Mutating an antibody Fv against FlbT

The starting design is an antibody Fv that sits on a mostly helical face of FlbT, a flagellar biosynthesis repressor from Alphaproteobacteria. Every structure and binding outcome described here is a computational prediction, not a measurement.

Target sequence: MPLKINVKPGEKFVVNGAVMVAGKKGASLVLQNEATILLGKDIMQEEDANTPAKRIYFTILLMYLDQDESDQYRNTFLELVESFLEATTFKEVRMTLLNIVQDVNEKRFYRALKTCKALMNYESEILKIGTPAAVGS

Starting design: VH: QVQLVQSGAEVRKPGASVKVSCKASGDSFNYYFISWVRQAPGQGLEWMGSILAKIDMKAYAQKFQGRVTITADESTSTAYMELSSLRSEDTAIYYCAREPPAMWYLDSWGKGTLVTVSS VL: DIQMTQSPSTLSASIGDRVTITCRASEGISYYLAWYQQKPGKAPKLLIYKASTLQSGAPSRFSGSGSGTDFTLTISSLQPDDFATYYCQQLQEKPTTFGGGTKLEIK

Folding the sequences together gives this model.
């Protein structure tokens, strides 16, 4: 029920859409209620956005971190999604992408990020077997 | 429509530091990464790092990690690149450029700042 | 790091010629590739991104093609303003890396 959060000095984290930076001593927090949370690895760095799915995730992350001006990232997001759709014919993956687009359009960025992790997991599994492009249905 | 205005040429001795500025005009500074790319005389282009000022999100090429510091000032729409422990091999033109997030291409460039490192 | 090999390093051509410049990546980069034009004493200028998308304001005589590891920049009918050095850039991973350049000269 309560969630304990420990963050290192200077580390960014997000609780319920509020972007926070830990002070010089770091922070130890207990969340008494359920909250939407991005910690550590969930806050992808630009240099780590090096696969098609990770680029989509990273763009949604920027929208979430800068929600008042999220529309500024919309064209980049749509271009990345179109490129991914062109590379895959798997119906389940295409439906996942369409669900992500719907969530982004409705500014449900946290849910879009969670769904995009599933897309990243699919992509990771394809890369493990040495088949970088998704094919067939 | 965006213009990136860079600071003037610099001369430094080995071991010193240099700080180059890049002021954006026209479009919003906060929605794009400002990237830094250098070009040694007669050589190609080398990406150094980038910053998205609004959320203070930075990236550095591993080659320059520990020697380069990239910062930004939202109030003046200015990005800065500081390179320390200068060597003669750091003599180059240093460009700033605008980078759409996640796409990494550089759609607008400053005119460059020549940094000369000599004894 | 992904290495980008450009060829030729120098190309002589006449006005009106069809010119082809190639770029090869050391690993697959899908279509995450950009092309730049640089004139002496000037900064590079973006021509093409995503391998084949022409940048706004770039002349329509420029086109890009390719995916994976092999990419081509084509100038359909060479104009006087096109004599410059051209660079490709891979956008698949950081550090993003550039080809060695192709200097296009008047013949």
């Amino acid at each position: 029920m309560p969630l304990k959060i420990n963050v290192k000095p200077g580390e960014k984290f997000v609780v319920n859409g509020a972007v926070m930076v830990a002070g010089k001593k770091g922070a130890s927090l207990v969340l008494q209620n359920e909250a939407t949370i991005l910690l550590g690895k969930d806050i992808m760095q630009e240099e780590d956005a090096n696969t098609p799915a990770k680029r989509i995730y990273f763009t949604i992350l920027l929208m979430y971190l800068d929600q008042d001006e999220s529309d500024q990232y919309r064209n980049t997001f749509l271009e990345l999604v179109e490129s991914f759709l062109e590379a895959t014919t798997f119906k389940e993956v295409r439906m996942t992408l369409l669900n992500i687009v719907q969530d982004v359009n409705e500014k449900r960025f946290y849910r879009a990020l969670k769904t995009c992790k599933a897309l990243m997991n699919y992509e990771s599994e394809i890369l493990k077997i040495g088949t970088p492009a998704a094919v067939g249905s | 429509q965006v213009q990136l205005v860079q600071s003037g040429a610099e001369v430094r001795k080995p071991g010193a530091s240099v700080k180059v500025s890049c002021k954006a005009s026209g479009d919003s500074f906060n929605y794009y990464f400002i990237s830094w790319v250098r070009q040694a005389p007669g050589q190609g282009l080398e990406w150094m790092g980038s910053i998205l000022a609004k959320i203070d999100m930075k990236a550095y090429a591993q080659k320059f990690q520990g020697r380069v510091t990239i910062t930004a000032d939202e109030s003046t729409s200015t990005a800065y690149m500081e390179l320390s422990s200068l060597r003669s091999e750091d003599t180059a033109i240093y460009y700033c450029a605008r980078e759409p997030p996640a796409m990494w291409y550089l759609d607008s460039w400053g005119k460059g700042t020549l940094v000369t490192v000599s004894s | 790091d992904i290495q980008m090999t450009q060829s030729p390093s120098t190309l002589s051509a006449s006005i009106g010629d069809r010119v082809t410049i190639t770029c090869r990546a050391s690993e697959g980069i899908s279509y995450y590739l950009a092309w730049y034009q640089q004139k002496p004493g000037k900064a590079p200028k973006l021509l093409i991104y995503k391998a084949s998308t022409l940048q706004s304001g770039a002349p329509s005589r420029f086109s890009g093609s390719g995916s994976g590891t092999d990419f081509t920049l084509t100038i359909s009918s060479l104009q006087p303003d096109d004599f410059a050095t051209y660079y490709c850039q891979q956008l698949q991973e950081k550090p993003t890396t550039f080809g060695g350049g192709t200097k296009l000269e008047i013949k």

Numbering is sequential along each chain. Heavy-chain CDR-H3 lies across the site, with P101 against target L62 and Y73, A102 at target R55, M103 on target T76 and L80, and W104 at target E46. CDR-H1 meets target E69 and Q72, while CDR-H2 covers target F58, L62, L65 and D66. Light-chain CDR-L3 adds backbone hydrogen bonds to target R55 and a salt bridge to target E46.

Each variant is compared with the parent sequence, meaning the best design so far.

1. Problem: What does heavy-chain M103L do? Solution: The predicted effect is negative. Methionine rests against target T76 and L80, whereas the leucine variant cannot be placed with confidence. Both are hydrophobic, so methionine's flexible, unbranched shape may matter.

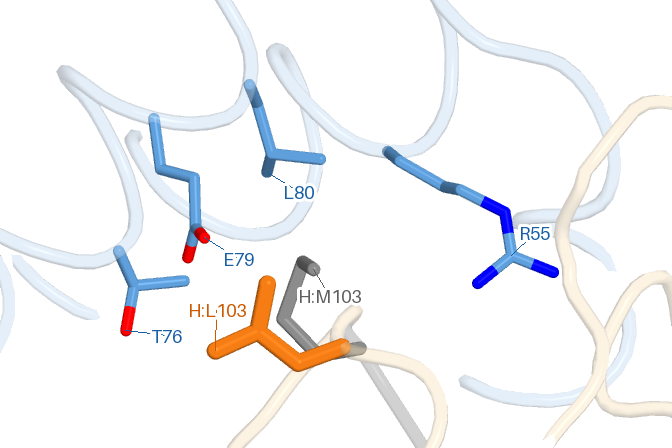
Heavy-chain M103L near target T76, E79 and L80, with the old side chain gray, the new one orange and target residues blue. Here and below, any dashes link polar atoms that lie close in one sampled model; only those that persist from model to model count as bonds in the text.

2. Problem: How does heavy-chain P100N fare? Solution: Its predicted effect is strongly negative. Proline only grazes target T76, and the variant has no reliable pose, so contacts explain little. A polar residue here may unsettle the loop.

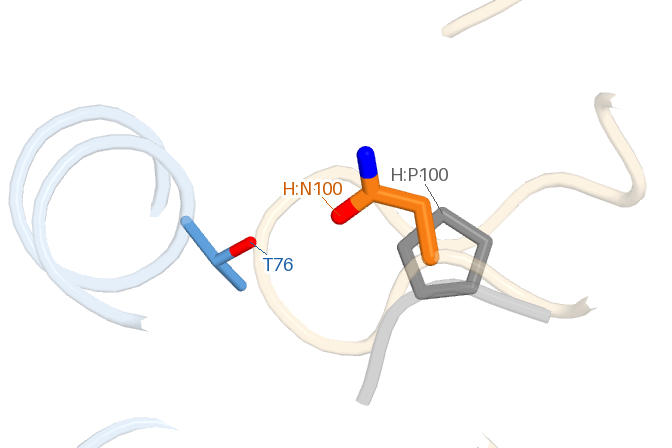
Heavy-chain P100N, overlaid on the parent's pose, beside target T76.

3. Problem: What happens with heavy-chain M103Y? Solution: The prediction is strongly negative. Methionine's fit against target T76 and L80 gives way to an uncertain pose, perhaps because a rigid ring is too bulky here.

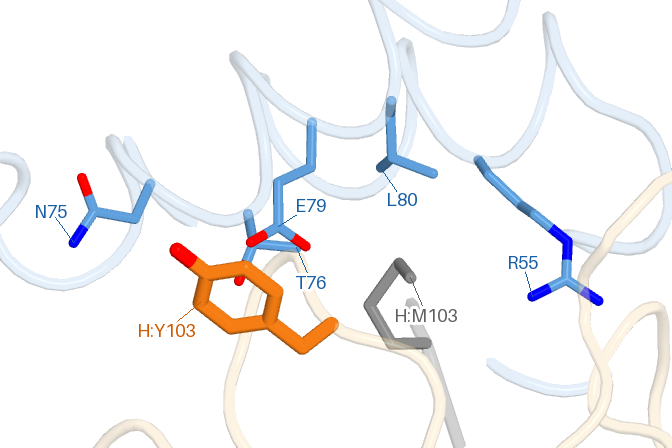
Heavy-chain M103Y, overlaid on the parent's pose, near target T76, E79 and L80.

4. Problem: What comes of combining heavy-chain Y31V and I55F with light-chain L91T? Solution: The predicted effect is positive, and this becomes the parent sequence. Heavy-chain V31 touches target Q72 and Y73, where tyrosine met E69 and Q72. Heavy-chain F55 keeps target L65 and reaches D66, though isoleucine's backbone hydrogen bond to target K12 is absent in this model. Light-chain T91 retains the backbone bond to target R55, which heavy-chain W104 now also touches. No single mutation can take the credit.

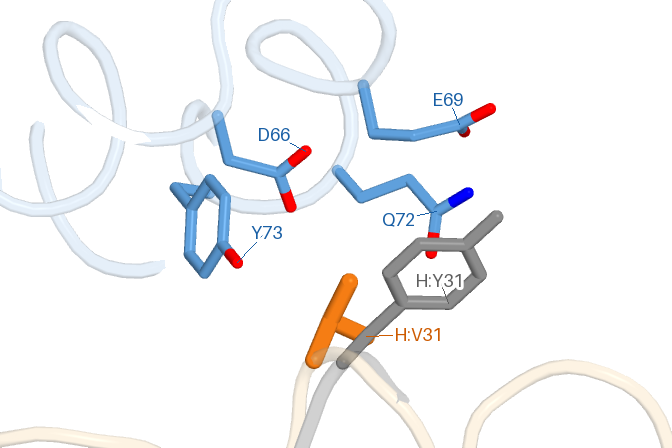
Heavy-chain Y31V among target D66, E69, Q72 and Y73.

5. Problem: What does heavy-chain V31H change? Solution: The computed effect is positive, and the mutation is carried forward. Histidine keeps valine's contacts with target Q72 and Y73 and adds hydrogen bonds to target D66 and E69. Its ring nitrogens can donate hydrogen bonds, which probably suits this acidic patch. Light-chain Y49 also gains a hydrogen bond to target E79.

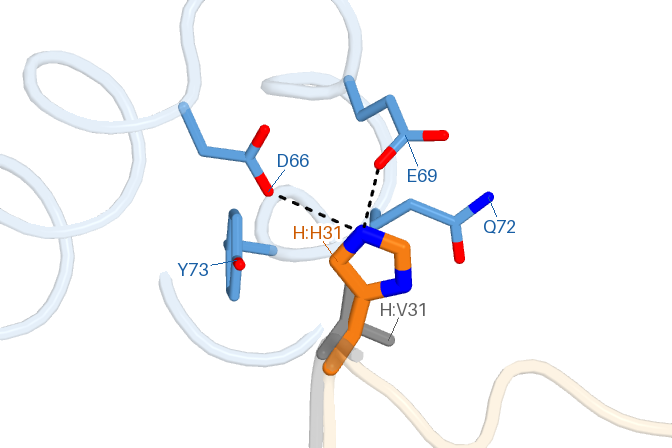
Heavy-chain V31H with target D66, E69, Q72 and Y73.

6. Problem: How do light-chain Y32Q and T91L perform together? Solution: Their predicted effect is positive, so both enter the parent sequence. Glutamine only brushes target R55, where tyrosine lay against it, and the restored leucine keeps the backbone bond to that arginine. Heavy-chain W104 gains contact with target N50, and light-chain K94 with target E47. However, light-chain Y31 leaves target S83, and light-chain Q92 loses its bond to target R55. This mixed exchange does not clearly explain the gain.

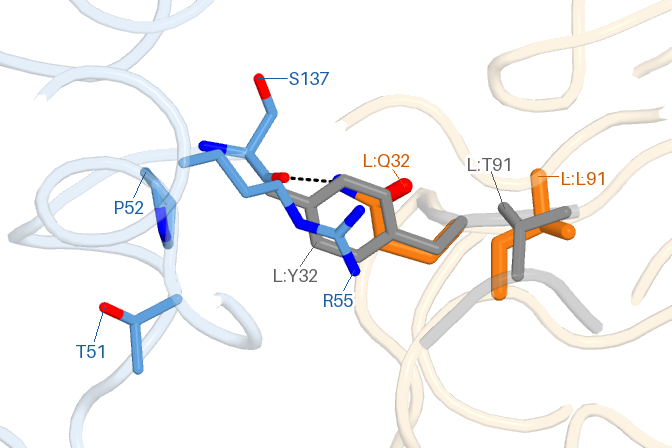
Light-chain Y32Q and T91L near target T51, P52 and R55.

7. Problem: What does heavy-chain M103Y do in this parent sequence? Solution: Again the predicted effect is strongly negative. Tyrosine touches target T76, E79 and L80 just as methionine does, but heavy-chain W104 loses target N50 and light-chain K50 loses target E79. Accommodating the ring may displace other parts of the interface.

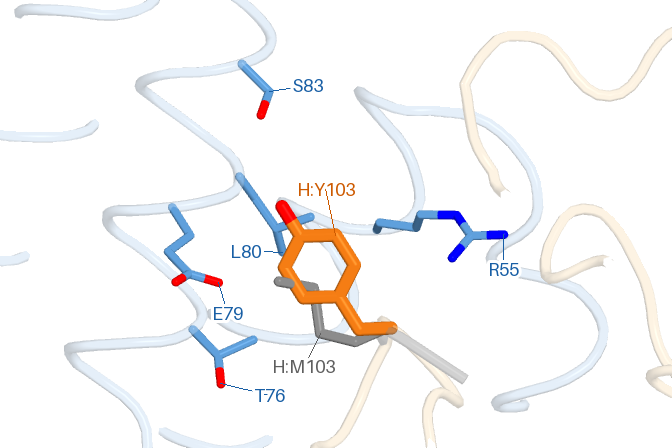
Heavy-chain M103Y beside target T76, E79 and L80.

8. Problem: What follows from heavy-chain F55D? Solution: A strongly negative effect is predicted. In the parent sequence, phenylalanine nestles among target K12, L62, L65 and D66, with a backbone bond to K12. The variant has no dependable pose, plausibly because aspartate removes hydrophobic surface and puts a negative charge near target D66.

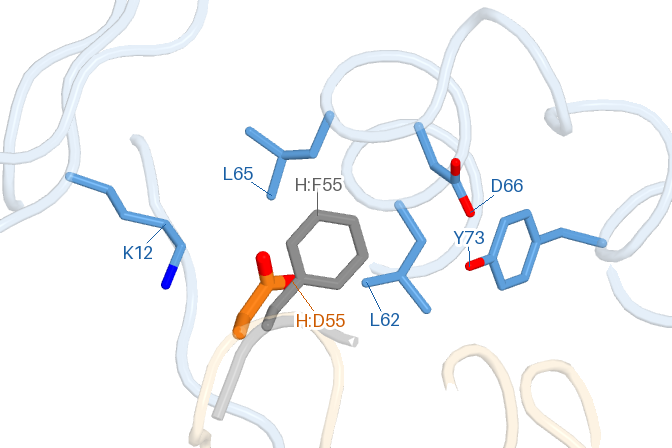
Heavy-chain F55D, overlaid on the parent's pose, with target K12, L62, L65 and D66.

9. Problem: What about heavy-chain K54Y with F55K? Solution: The pair's predicted effect is strongly negative. Heavy-chain Y54 hydrogen-bonds to the backbone of target L65 but gives up lysine's salt bridges to target D66 and E69. Heavy-chain K55 leaves phenylalanine's site for target V19. Either loss could be responsible.

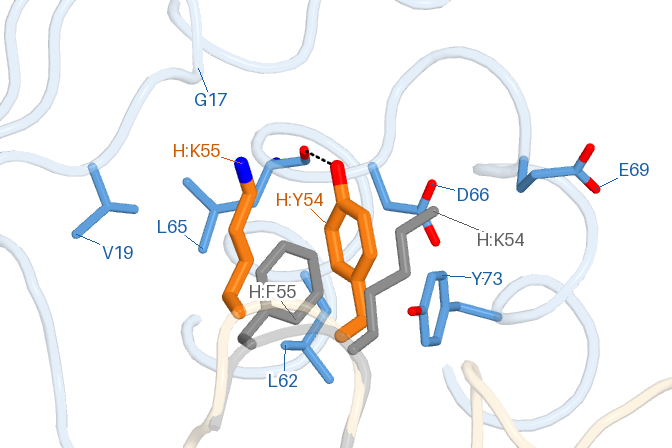
Heavy-chain K54Y and F55K near target V19, L65, D66 and E69.

10. Problem: How does heavy-chain P101N turn out? Solution: It is strongly negative in the prediction. Proline sits against target L62 and Y73, while the variant's placement is uncertain. Asparagine probably sacrifices both nonpolar contact and loop rigidity.

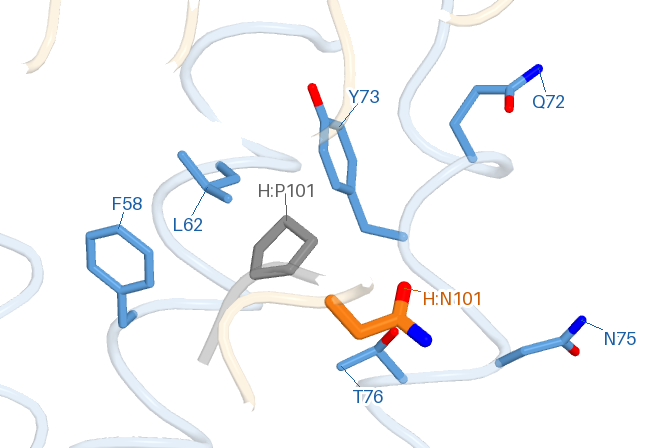
Heavy-chain P101N, overlaid on the parent's pose, near target F58, L62 and Y73.

11. Problem: What do heavy-chain E99Y and Y105K do together? Solution: The modelled effect is strongly negative. Heavy-chain Y99 removes a like-charge pairing with target E46, and heavy-chain K105 loses tyrosine's faint contact with target E79. Light-chain Q32 gains a hydrogen bond to target R55, but heavy-chain F33 and M57 lose target F58 and L62 respectively, and heavy-chain F55 loses its bond to target K12. These wider disturbances may outweigh any relief of repulsion.

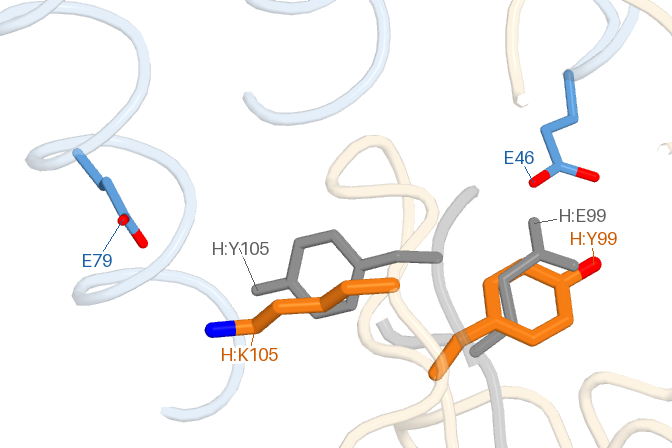
Heavy-chain E99Y and Y105K with target E46 and E79.

12. Problem: Where does light-chain Q92Y lead? Solution: The predicted effect is negative. Glutamine hydrogen-bonds to the backbone of target N50, whereas tyrosine merely skims target N50 and R55. Losing that bond is a likely cause, although light-chain K50 also loses contact with target E79.

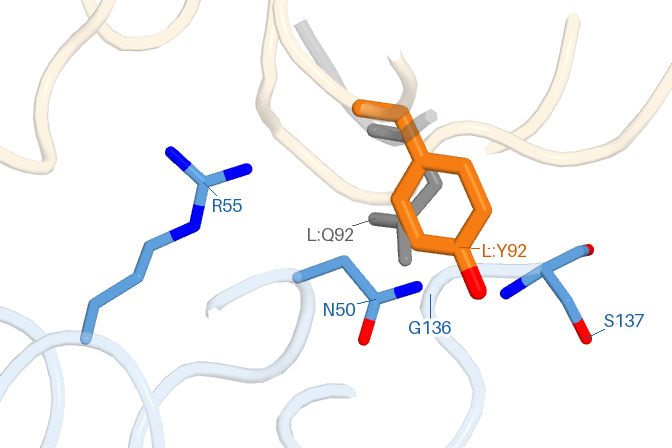
Light-chain Q92Y beside target N50 and R55.

13. Problem: How do heavy-chain F55H and W104F fare? Solution: The predicted effect is neutral, and the parent sequence stays. Histidine gives up target L62 but hydrogen-bonds to target K12 and D66, while heavy-chain H31 loses its own bond to that aspartate. The smaller heavy-chain F104 keeps target E46 and R55 but loses E47, A49 and N50. Light-chain Q92 regains its backbone bond to target R55. Gains and losses may cancel.

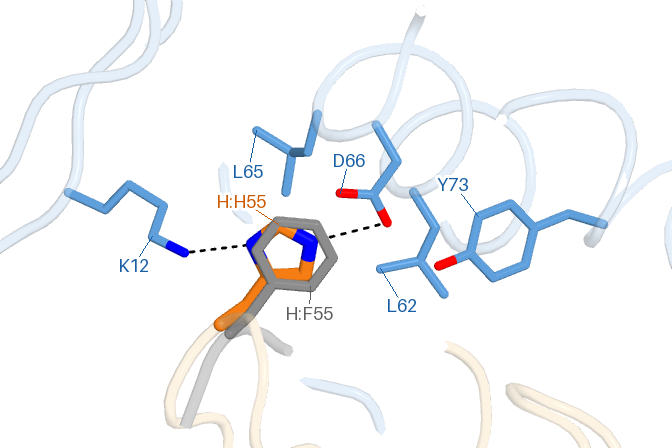
Heavy-chain F55H among target K12, L62, L65 and D66.

14. Problem: What results from heavy-chain K54R and A102W plus light-chain Q92H? Solution: The computed effect is strongly negative, with no trustworthy pose. In the parent sequence, these positions bond to target D66 and E69, R55, and N50 respectively. Replacing alanine with bulky tryptophan is a plausible cause, but no variant isolates it.

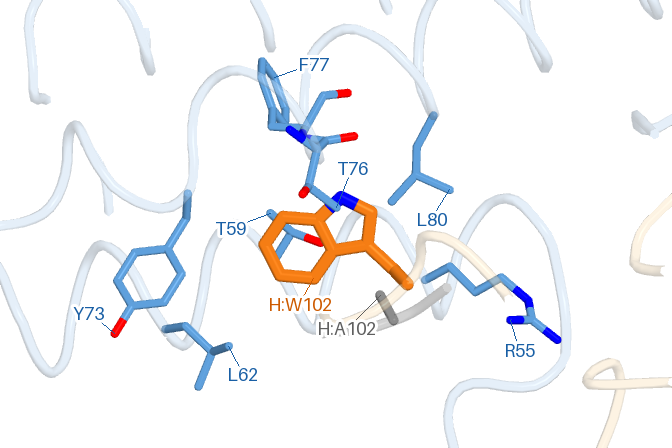
Heavy-chain A102W, overlaid on the parent's pose, near target R55, T59 and L80.

15. Problem: What is the effect of light-chain Y31D? Solution: The prediction is essentially unchanged, and the mutation is not kept. Neither residue holds a steady contact with the target, which may explain the tolerance, though light-chain K50 loses contact with target E79.

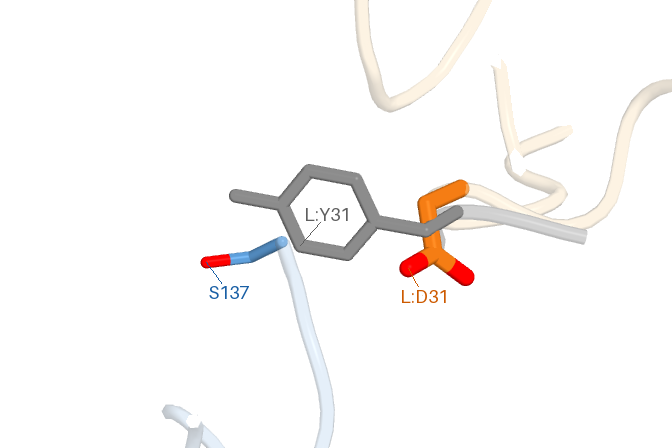
Light-chain Y31D with target S137.

16. Problem: What happens with heavy-chain P100V? Solution: The predicted effect is positive, and valine joins the parent sequence. Like proline, it hardly reaches target T76, and heavy-chain W104 loses contact with target R55, so contacts do not explain the gain. Given the earlier asparagine result, the loop may prefer a compact nonpolar residue here.

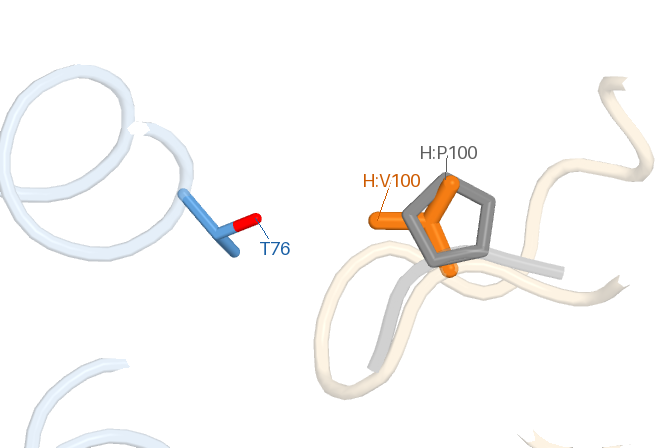
Heavy-chain P100V beside target T76.

Variant 16 is the best design overall, with a confidently modelled interface and a strongly positive predicted effect relative to the start. It carries heavy-chain Y31H, I55F and P100V, and light-chain Y32Q.

Final design: VH: QVQLVQSGAEVRKPGASVKVSCKASGDSFNHYFISWVRQAPGQGLEWMGSILAKFDMKAYAQKFQGRVTITADESTSTAYMELSSLRSEDTAIYYCAREVPAMWYLDSWGKGTLVTVSS VL: DIQMTQSPSTLSASIGDRVTITCRASEGISYQLAWYQQKPGKAPKLLIYKASTLQSGAPSRFSGSGSGTDFTLTISSLQPDDFATYYCQQLQEKPTTFGGGTKLEIK

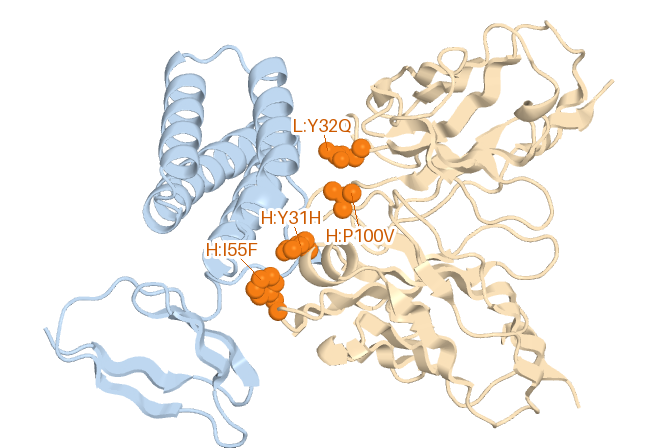
The final complex, with the target pale blue, the binder pale orange and side chains that differ from the start as orange spheres.

At FlbT's acidic D66 and E69, the predictions favor a hydrogen-bonding histidine at heavy-chain 31 and a positively charged lysine at heavy-chain 54. Beside target L62 and L65, they favor a ring at heavy-chain 55: phenylalanine, with histidine tolerated alongside heavy-chain W104F. In heavy-chain CDR-H3, they favor nonpolar V100 and P101, probably a small residue at 102, flexible M103 and an aromatic residue at 104. Light-chain L91, Q92 and K94 complete the modelled interface through polar bonds to target R55, N50 and E46 respectively.

The predictions argue against asparagine at heavy-chain 100 or 101, leucine or tyrosine at heavy-chain 103, aspartate at heavy-chain 55 and tyrosine at light-chain 92. Overall, they favor a closely fitted nonpolar center, flanked by polar partners for the target's charged residues.